Antibody variants against an Aeromonas VCBS domain-containing protein

Target, from the Aeromonas VCBS domain-containing protein: DESNPTLTETGTLTVTDVDGADEAKFLAGNGVASTGALGSLSITEGGAWSYNVDNSKVQYLGEGETKVETFTVASVDGTTHTVTITITGVNDAALITGTDTGG

Starting antibody Fv: VH: QVQLVQSGAEVKKPGASVKVSCKASGYTFTDYGMNWMRQAPGQGLEWMGWIRIRYRKPTYADKFQGRVTFTLDTSISTAYMELSRLRSDDTAVYYCARGTGPKTNIVFAKWGQGTLVTVSS VL: DVVMTQSPLSLPVTLGQPASISCRSSQSLLKKNGSNYLHWYLQKPGQSPQLLIYLAIFQLWGVPDRFSGSGSGTDFTLKISRVEAEDVGVYYCMQSIQDPYTFGQGTKLEIK

The predicted pose of the binder on its target:
Amino acid sequence: DESNPTLTETGTLTVTDVDGADEAKFLAGNGVASTGALGSLSITEGGAWSYNVDNSKVQYLGEGETKVETFTVASVDGTTHTVTITITGVNDAALITGTDTGG
Amino acid sequence: QVQLVQSGAEVKKPGASVKVSCKASGYTFTDYGMNWMRQAPGQGLEWMGWIRIRYRKPTYADKFQGRVTFTLDTSISTAYMELSRLRSDDTAVYYCARGTGPKTNIVFAKWGQGTLVTVSS
Amino acid sequence: DVVMTQSPLSLPVTLGQPASISCRSSQSLLKKNGSNYLHWYLQKPGQSPQLLIYLAIFQLWGVPDRFSGSGSGTDFTLKISRVEAEDVGVYYCMQSIQDPYTFGQGTKLEIK
């Protein structure tokens, strides 16, 4: 989408720790990106994450071509969790999808 | 907006006690613990302990065990630190800082503004 | 107690240049969950400490990208890629792997 200089995807991580829902929180901040990541990811205490990447950085992707990026975040007990972002090229644009693979 | 507002500066004589308050706002008081630190003039930071607010369970650093007491008034979202039998080397700025969860305590993202306690004869 | 040793204790830096601060612990700060319980704070003149980096590598919300943390076990580094005037203050590392939580001595960053 050439009309939007920043591509965004959002989602929610959850923690299934035995200590209950009020301990199911994250340390808010920036996720640590995999090597070569083009975008960035942030997370709130409630587990809501947001990924952003400059559209210009992903325009090189051809139709159906993908770039995978991972971001590590931490829950309040210090355990790490991973959000996996897949960027897919589509007709002069990119589609971003994200999945959480929990830690 | 999360805020921790501490009581004002105090001047005390050796042997006295001081009680510093830390009033929390902008979040559910019982969802986090409260830590206490101090900083002597020109010196670094020293952790004094913390209290699990939901469970009313304090943990004191050994150095302060027997002289420090953490208490709460949950009706006004306020934590207190009382230090007894004051000595001149207790002169410091005392800080409260919010922990990470009701029973976990990893790092302190929110701090009070500090309370100067001066102990002099 | 875990002893935290920072170096240098005084760090004069030219605006726009990088800065690096070392923190070494007397015991490993790495737990079996893979995380290092080492954190970095900045205390600007006349202010309370503010958290910059937690668990060695994670930036808190609102912390500029020029701040980064690295290291594992007993040796940790805080880097500032381009020092700005607002970065002046005393930097502290802190461990929270065991009671009592302890801080390094502080590193005073000044613009020269």

The target site includes acidic residues (Asp19, Asp22, Glu23, Glu45), a largely nonpolar surface around Leu27, Ala28, Val32 and Val73, and exposed backbone at Asp77 and Gly78. Numbering is sequential along each chain. All structures and effects on binding are computed predictions, not measurements. Each variant is made from and compared with the reference, the best design so far.

Heavy-chain Thr104 packs and hydrogen-bonds with target Glu23, while light-chain Ser35 hydrogen-bonds to the target's Gly78 backbone. Does isoleucine in place of Thr104, with valine in place of Ser35, weaken or strengthen the grip?

Result: It weakens the predicted grip, and no reliable pose emerges. Both edits remove a hydrogen-bonding hydroxyl, a plausible cost, but their effects cannot be separated.

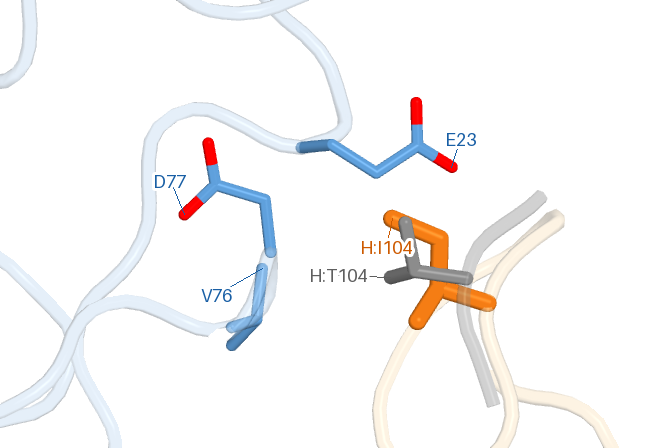
Isoleucine (orange) in place of heavy-chain Thr104 (gray), with target Glu23, Val76 and Asp77 (blue). Throughout, dashed lines are the polar contacts of just the one model drawn; the description keeps to bonds found in a majority of the models.

Heavy-chain Tyr32 hydrogen-bonds to target Lys25 and Glu45, and heavy-chain Thr100 rests against target Leu27 and Val76. Does phenylalanine in place of Tyr32, with serine in place of Thr100, make the binder stick better?

Result: Yes, predicted binding improves, and both edits enter the reference. Phe32 lies against Glu45, while Ser100 only grazes Leu27 and Val76. Heavy-chain Asp31 gains contact with Lys25, and heavy-chain Thr104 trades target Glu23 for Asp77. The loops may settle more favorably, though neither edit can be credited alone.

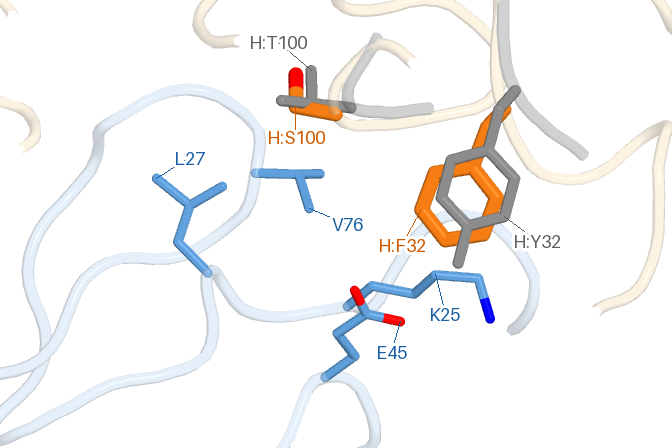
Phenylalanine and serine in place of heavy-chain Tyr32 and Thr100, with target Lys25, Leu27, Glu45 and Val76.

Light-chain Phe58 covers target Val32, Thr72 and Val73. Is binding worse or better with valine in place of Phe58?

Result: Far worse in the prediction, with the binder's placement uncertain. Valine is probably too short to span the patch under the ring.

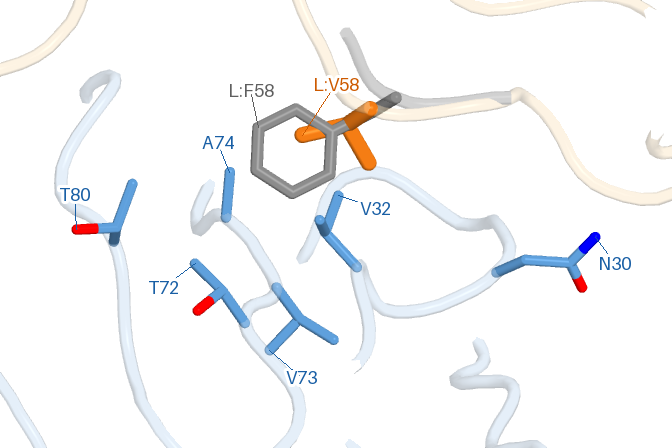
Valine in place of light-chain Phe58, with target Val32, Thr72 and Val73.

Light-chain Tyr54, a framework residue, packs against target Leu27 and Ala28 and hydrogen-bonds to their backbone. Does glutamate in place of Tyr54 leave binding better or worse than the reference?

Result: Much worse, as modelled, with no dependable pose. Glutamate likely forfeits the ring's packing while bringing negative charge toward an acidic target.

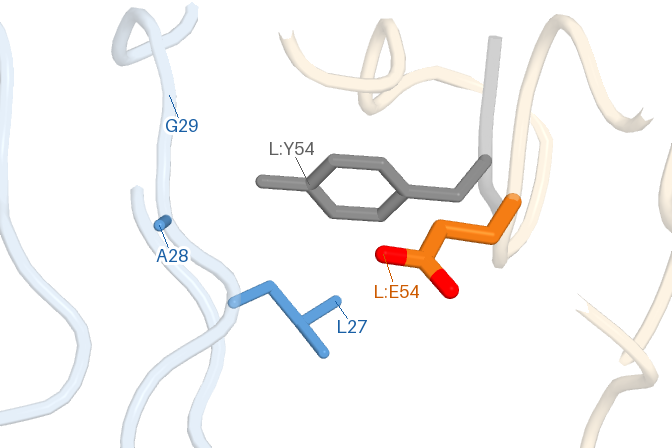
Glutamate in place of light-chain Tyr54, with target Leu27, Ala28 and Gly29.

Light-chain Leu55 touches target Leu27 and Gly78, while light-chain Phe58 meets target Val32, Thr72 and Val73. Should tryptophan in place of Leu55, with methionine in place of Phe58, be prioritized?

Result: No; predicted binding falls sharply and the pose is unresolved. Tryptophan may crowd the interface and methionine lacks a flat ring, but either edit could be responsible.

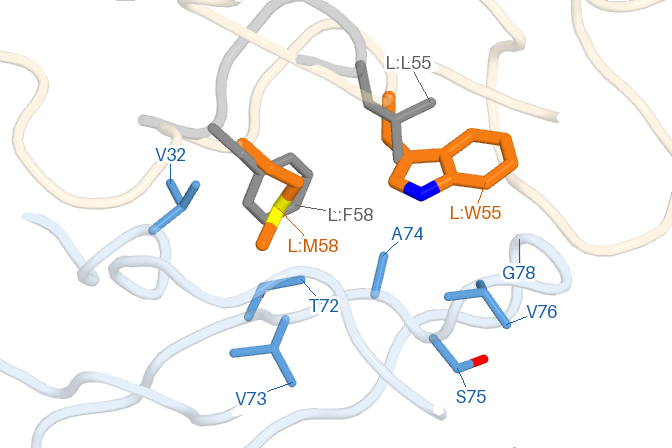
Tryptophan and methionine in place of light-chain Leu55 and Phe58, with target Val32, Thr72, Val73 and Gly78.

Light-chain Ser35 hydrogen-bonds to the backbone of target Gly78. Would a variant with arginine in place of Ser35 beat the reference?

Result: Probably not; it is predicted to fall far short. Its contacts cannot be read reliably, but arginine may be too long for this spot.

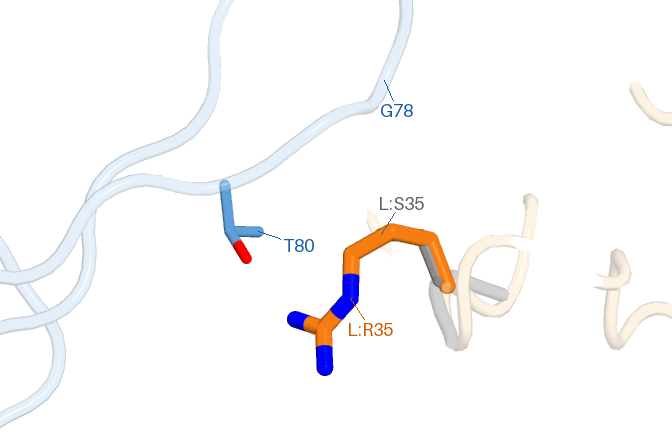
Arginine in place of light-chain Ser35, with target Gly78 and Thr80.

Light-chain Ile57 leans on target Val32. Does valine in place of Ile57 weaken or strengthen the grip?

Result: Neither; the predicted grip is essentially unchanged, and the reference keeps isoleucine. Valine scarcely reaches Val32, suggesting that this contact contributes little.

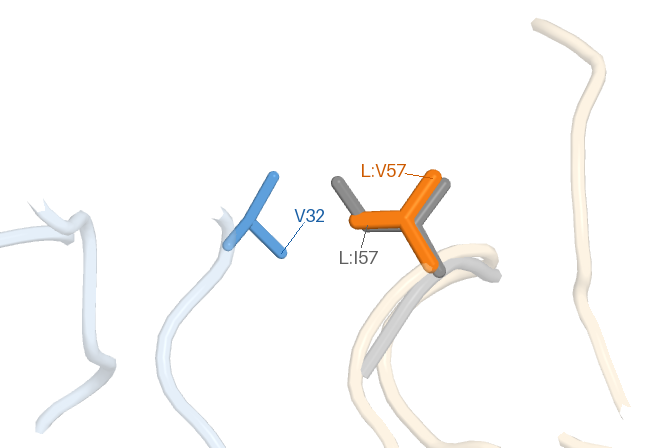
Valine in place of light-chain Ile57, with target Val32.

Heavy-chain Arg98 forms a salt bridge with target Glu45, and heavy-chain Ile106 touches target Leu27. Does histidine in place of Arg98, with asparagine in place of Ile106, make the binder stick better?

Result: No, computed binding is far worse, with no convincing pose. Histidine, shorter and mostly neutral, probably loses the salt bridge, and polar asparagine is a poor partner for leucine. Their separate costs are unknown.

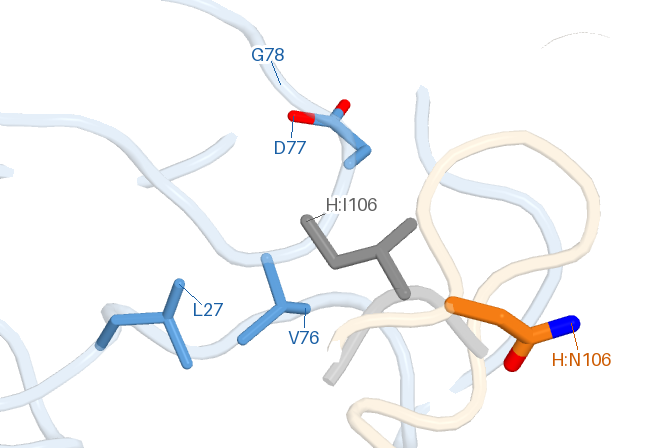
Asparagine in place of heavy-chain Ile106, with target Leu27, Val76, Asp77 and Gly78.

Light-chain Tyr37 lies against target Asp77 and Gly78 and hydrogen-bonds to the Asp77 backbone. Is binding worse or better with serine in place of Tyr37?

Result: Predicted binding is much worse. Serine makes no lasting target contact. Light-chain Lys31 and Asn33 pick up hydrogen bonds to the Asp77 backbone, but these apparently cannot replace tyrosine's combination of reach and packing.

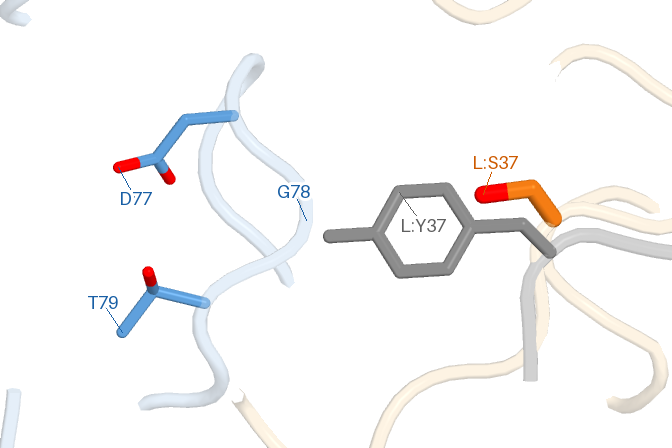
Serine in place of light-chain Tyr37, with target Asp77, Gly78 and Thr79.

Light-chain Phe58 spans target Val32, Thr72 and Val73. Does threonine in place of Phe58 leave binding better or worse than the reference?

Result: Far worse, as computed, and the complex has no trustworthy arrangement. Like valine, threonine probably covers too little of this patch.

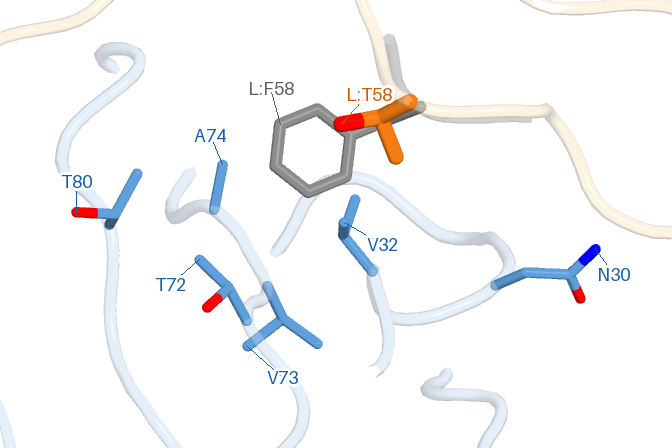
Threonine in place of light-chain Phe58, with target Val32, Thr72 and Val73.

Light-chain Leu60 only brushes target Ala28 and Gly29. Should alanine in place of Leu60 be prioritized?

Result: Yes; predicted binding rises, and the edit joins the reference. Alanine touches the same residues just as lightly. Light-chain Gln59 gains packing against target Asn30, while light-chain Tyr37 loses its packing against target Asp77. These shifts do not clearly explain the gain.

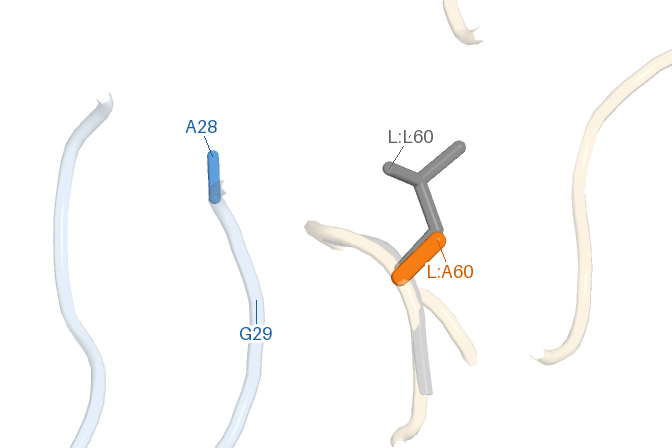
Alanine in place of light-chain Leu60, with target Ala28 and Gly29.

Light-chain Leu55 now rests on target Gly78. Would a variant with alanine in place of Leu55 beat the reference?

Result: Probably not; it is expected to fall short. Alanine has no stable target contact, and light-chain Tyr37 also loses Gly78, although light-chain Asn33 gains a hydrogen bond to the target's Asp77 backbone. Leucine seems to fill space that alanine leaves empty.

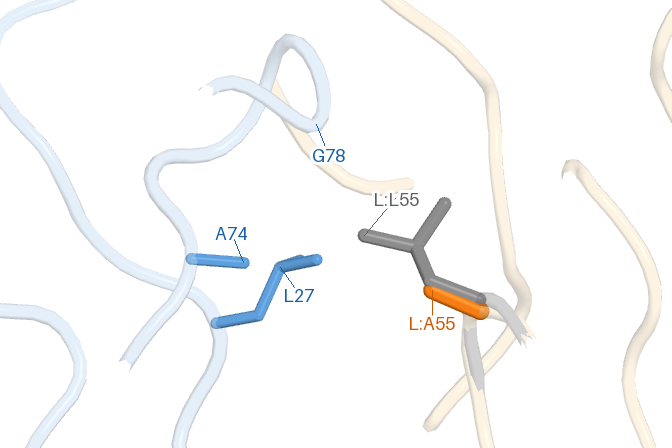
Alanine in place of light-chain Leu55, with target Leu27, Ala74 and Gly78.

In the current reference, light-chain Phe58 reaches target Val32, Thr72, Val73, Ala74 and Thr80. Does threonine in place of Phe58 weaken or strengthen the grip here?

Result: It weakens the modelled grip. Threonine keeps only the Val32 contact, supporting the idea that the ring's breadth matters.

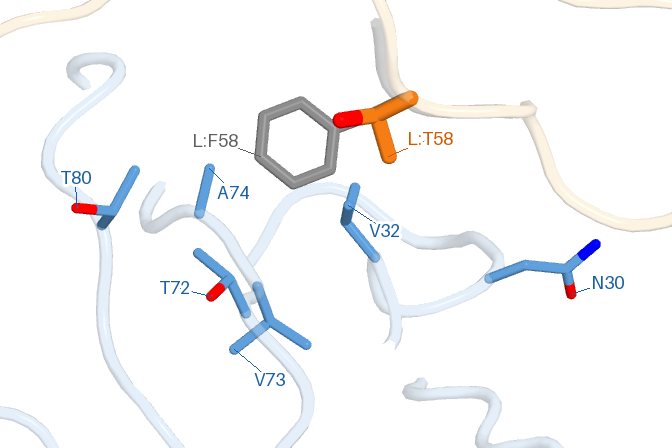
Threonine in place of light-chain Phe58, with target Val32, Thr72, Val73, Ala74 and Thr80.

Light-chain Ser35 still hydrogen-bonds to the target's Gly78 backbone. Does arginine in place of Ser35 make this reference stick better?

Result: No, predicted binding is far worse. Arginine keeps the bond and adds packing against target Gly78 and Thr80. However, among other shifts, light-chain Tyr37 loses its hydrogen bond to target Asp77, and heavy-chain Val107 leaves target Leu27. The extra bulk may displace more useful contacts.

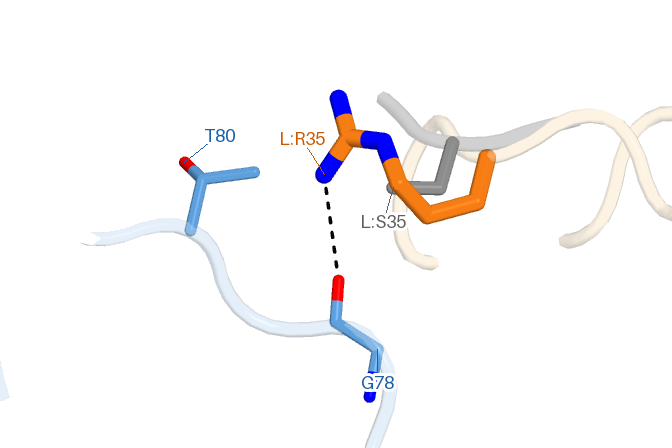
Arginine in place of light-chain Ser35, with target Gly78 and Thr80.

Heavy-chain Pro102 sits against target Asp22 and Glu23. Is binding worse or better with glycine in place of Pro102?

Result: Better in the prediction, and the reference takes the edit. Glycine's backbone hydrogen-bonds to Glu23 and to the backbone of Asp22. Glycine has the flexibility and amide hydrogen that proline lacks, which probably helps the loop fit this helical segment.

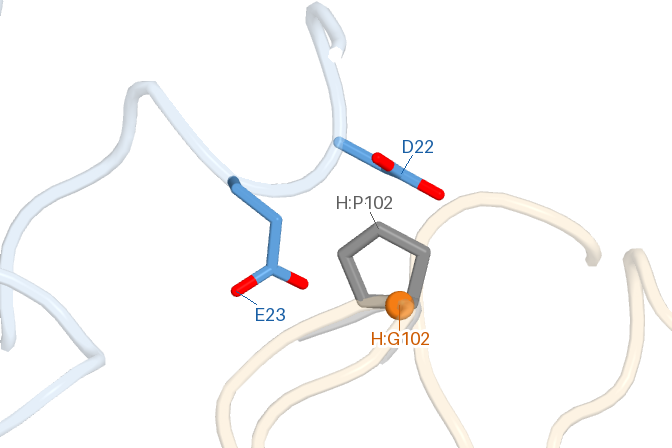
Glycine in place of heavy-chain Pro102, with target Asp22 and Glu23.

The best design overall carries heavy-chain Phe32, Ser100 and Gly102 and light-chain Ala60. It is predicted to bind far better than the start, with a confidently modelled interface.

Its sequence: VH: QVQLVQSGAEVKKPGASVKVSCKASGYTFTDFGMNWMRQAPGQGLEWMGWIRIRYRKPTYADKFQGRVTFTLDTSISTAYMELSRLRSDDTAVYYCARGSGGKTNIVFAKWGQGTLVTVSS VL: DVVMTQSPLSLPVTLGQPASISCRSSQSLLKKNGSNYLHWYLQKPGQSPQLLIYLAIFQAWGVPDRFSGSGSGTDFTLKISRVEAEDVGVYYCMQSIQDPYTFGQGTKLEIK

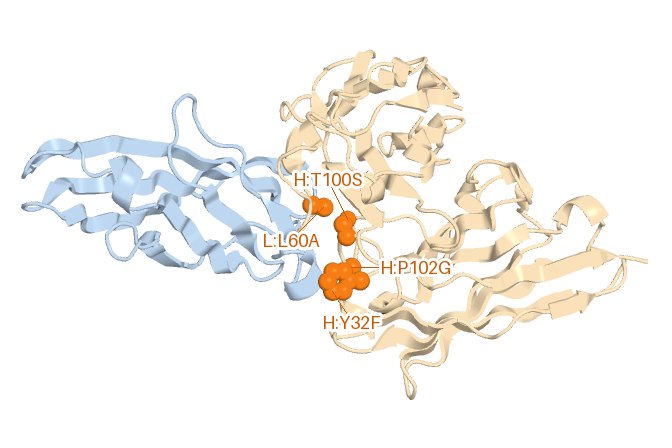
The final complex, with the target pale blue, the binder pale orange and side chains that differ from the start as orange spheres.

Against this target, the predictions favor light-chain aromatics: Phe58 across target Val32, Thr72 and Val73, and Tyr37 and Tyr54, which both pack and hydrogen-bond to target backbone. They also favor a small polar serine at light-chain 35, a medium nonpolar leucine at 55 and alanine at 60, while 57 accepts isoleucine or valine. Light-chain Gln59 and Trp61 also contact the target but are untested.

In the heavy chain, the predictions favor glycine at 102 and Phe32 paired with Ser100. Heavy-chain Arg54, Arg98 and Lys103 form salt bridges with target Asp22, Glu45 and Asp19, respectively, so their positive charges look worth keeping, though no variant isolates them. The predictions argue against replacing the rings at light-chain 37 and 58 with small residues, making light-chain 54 acidic, trimming light-chain 55, or adding bulk at light-chain 35.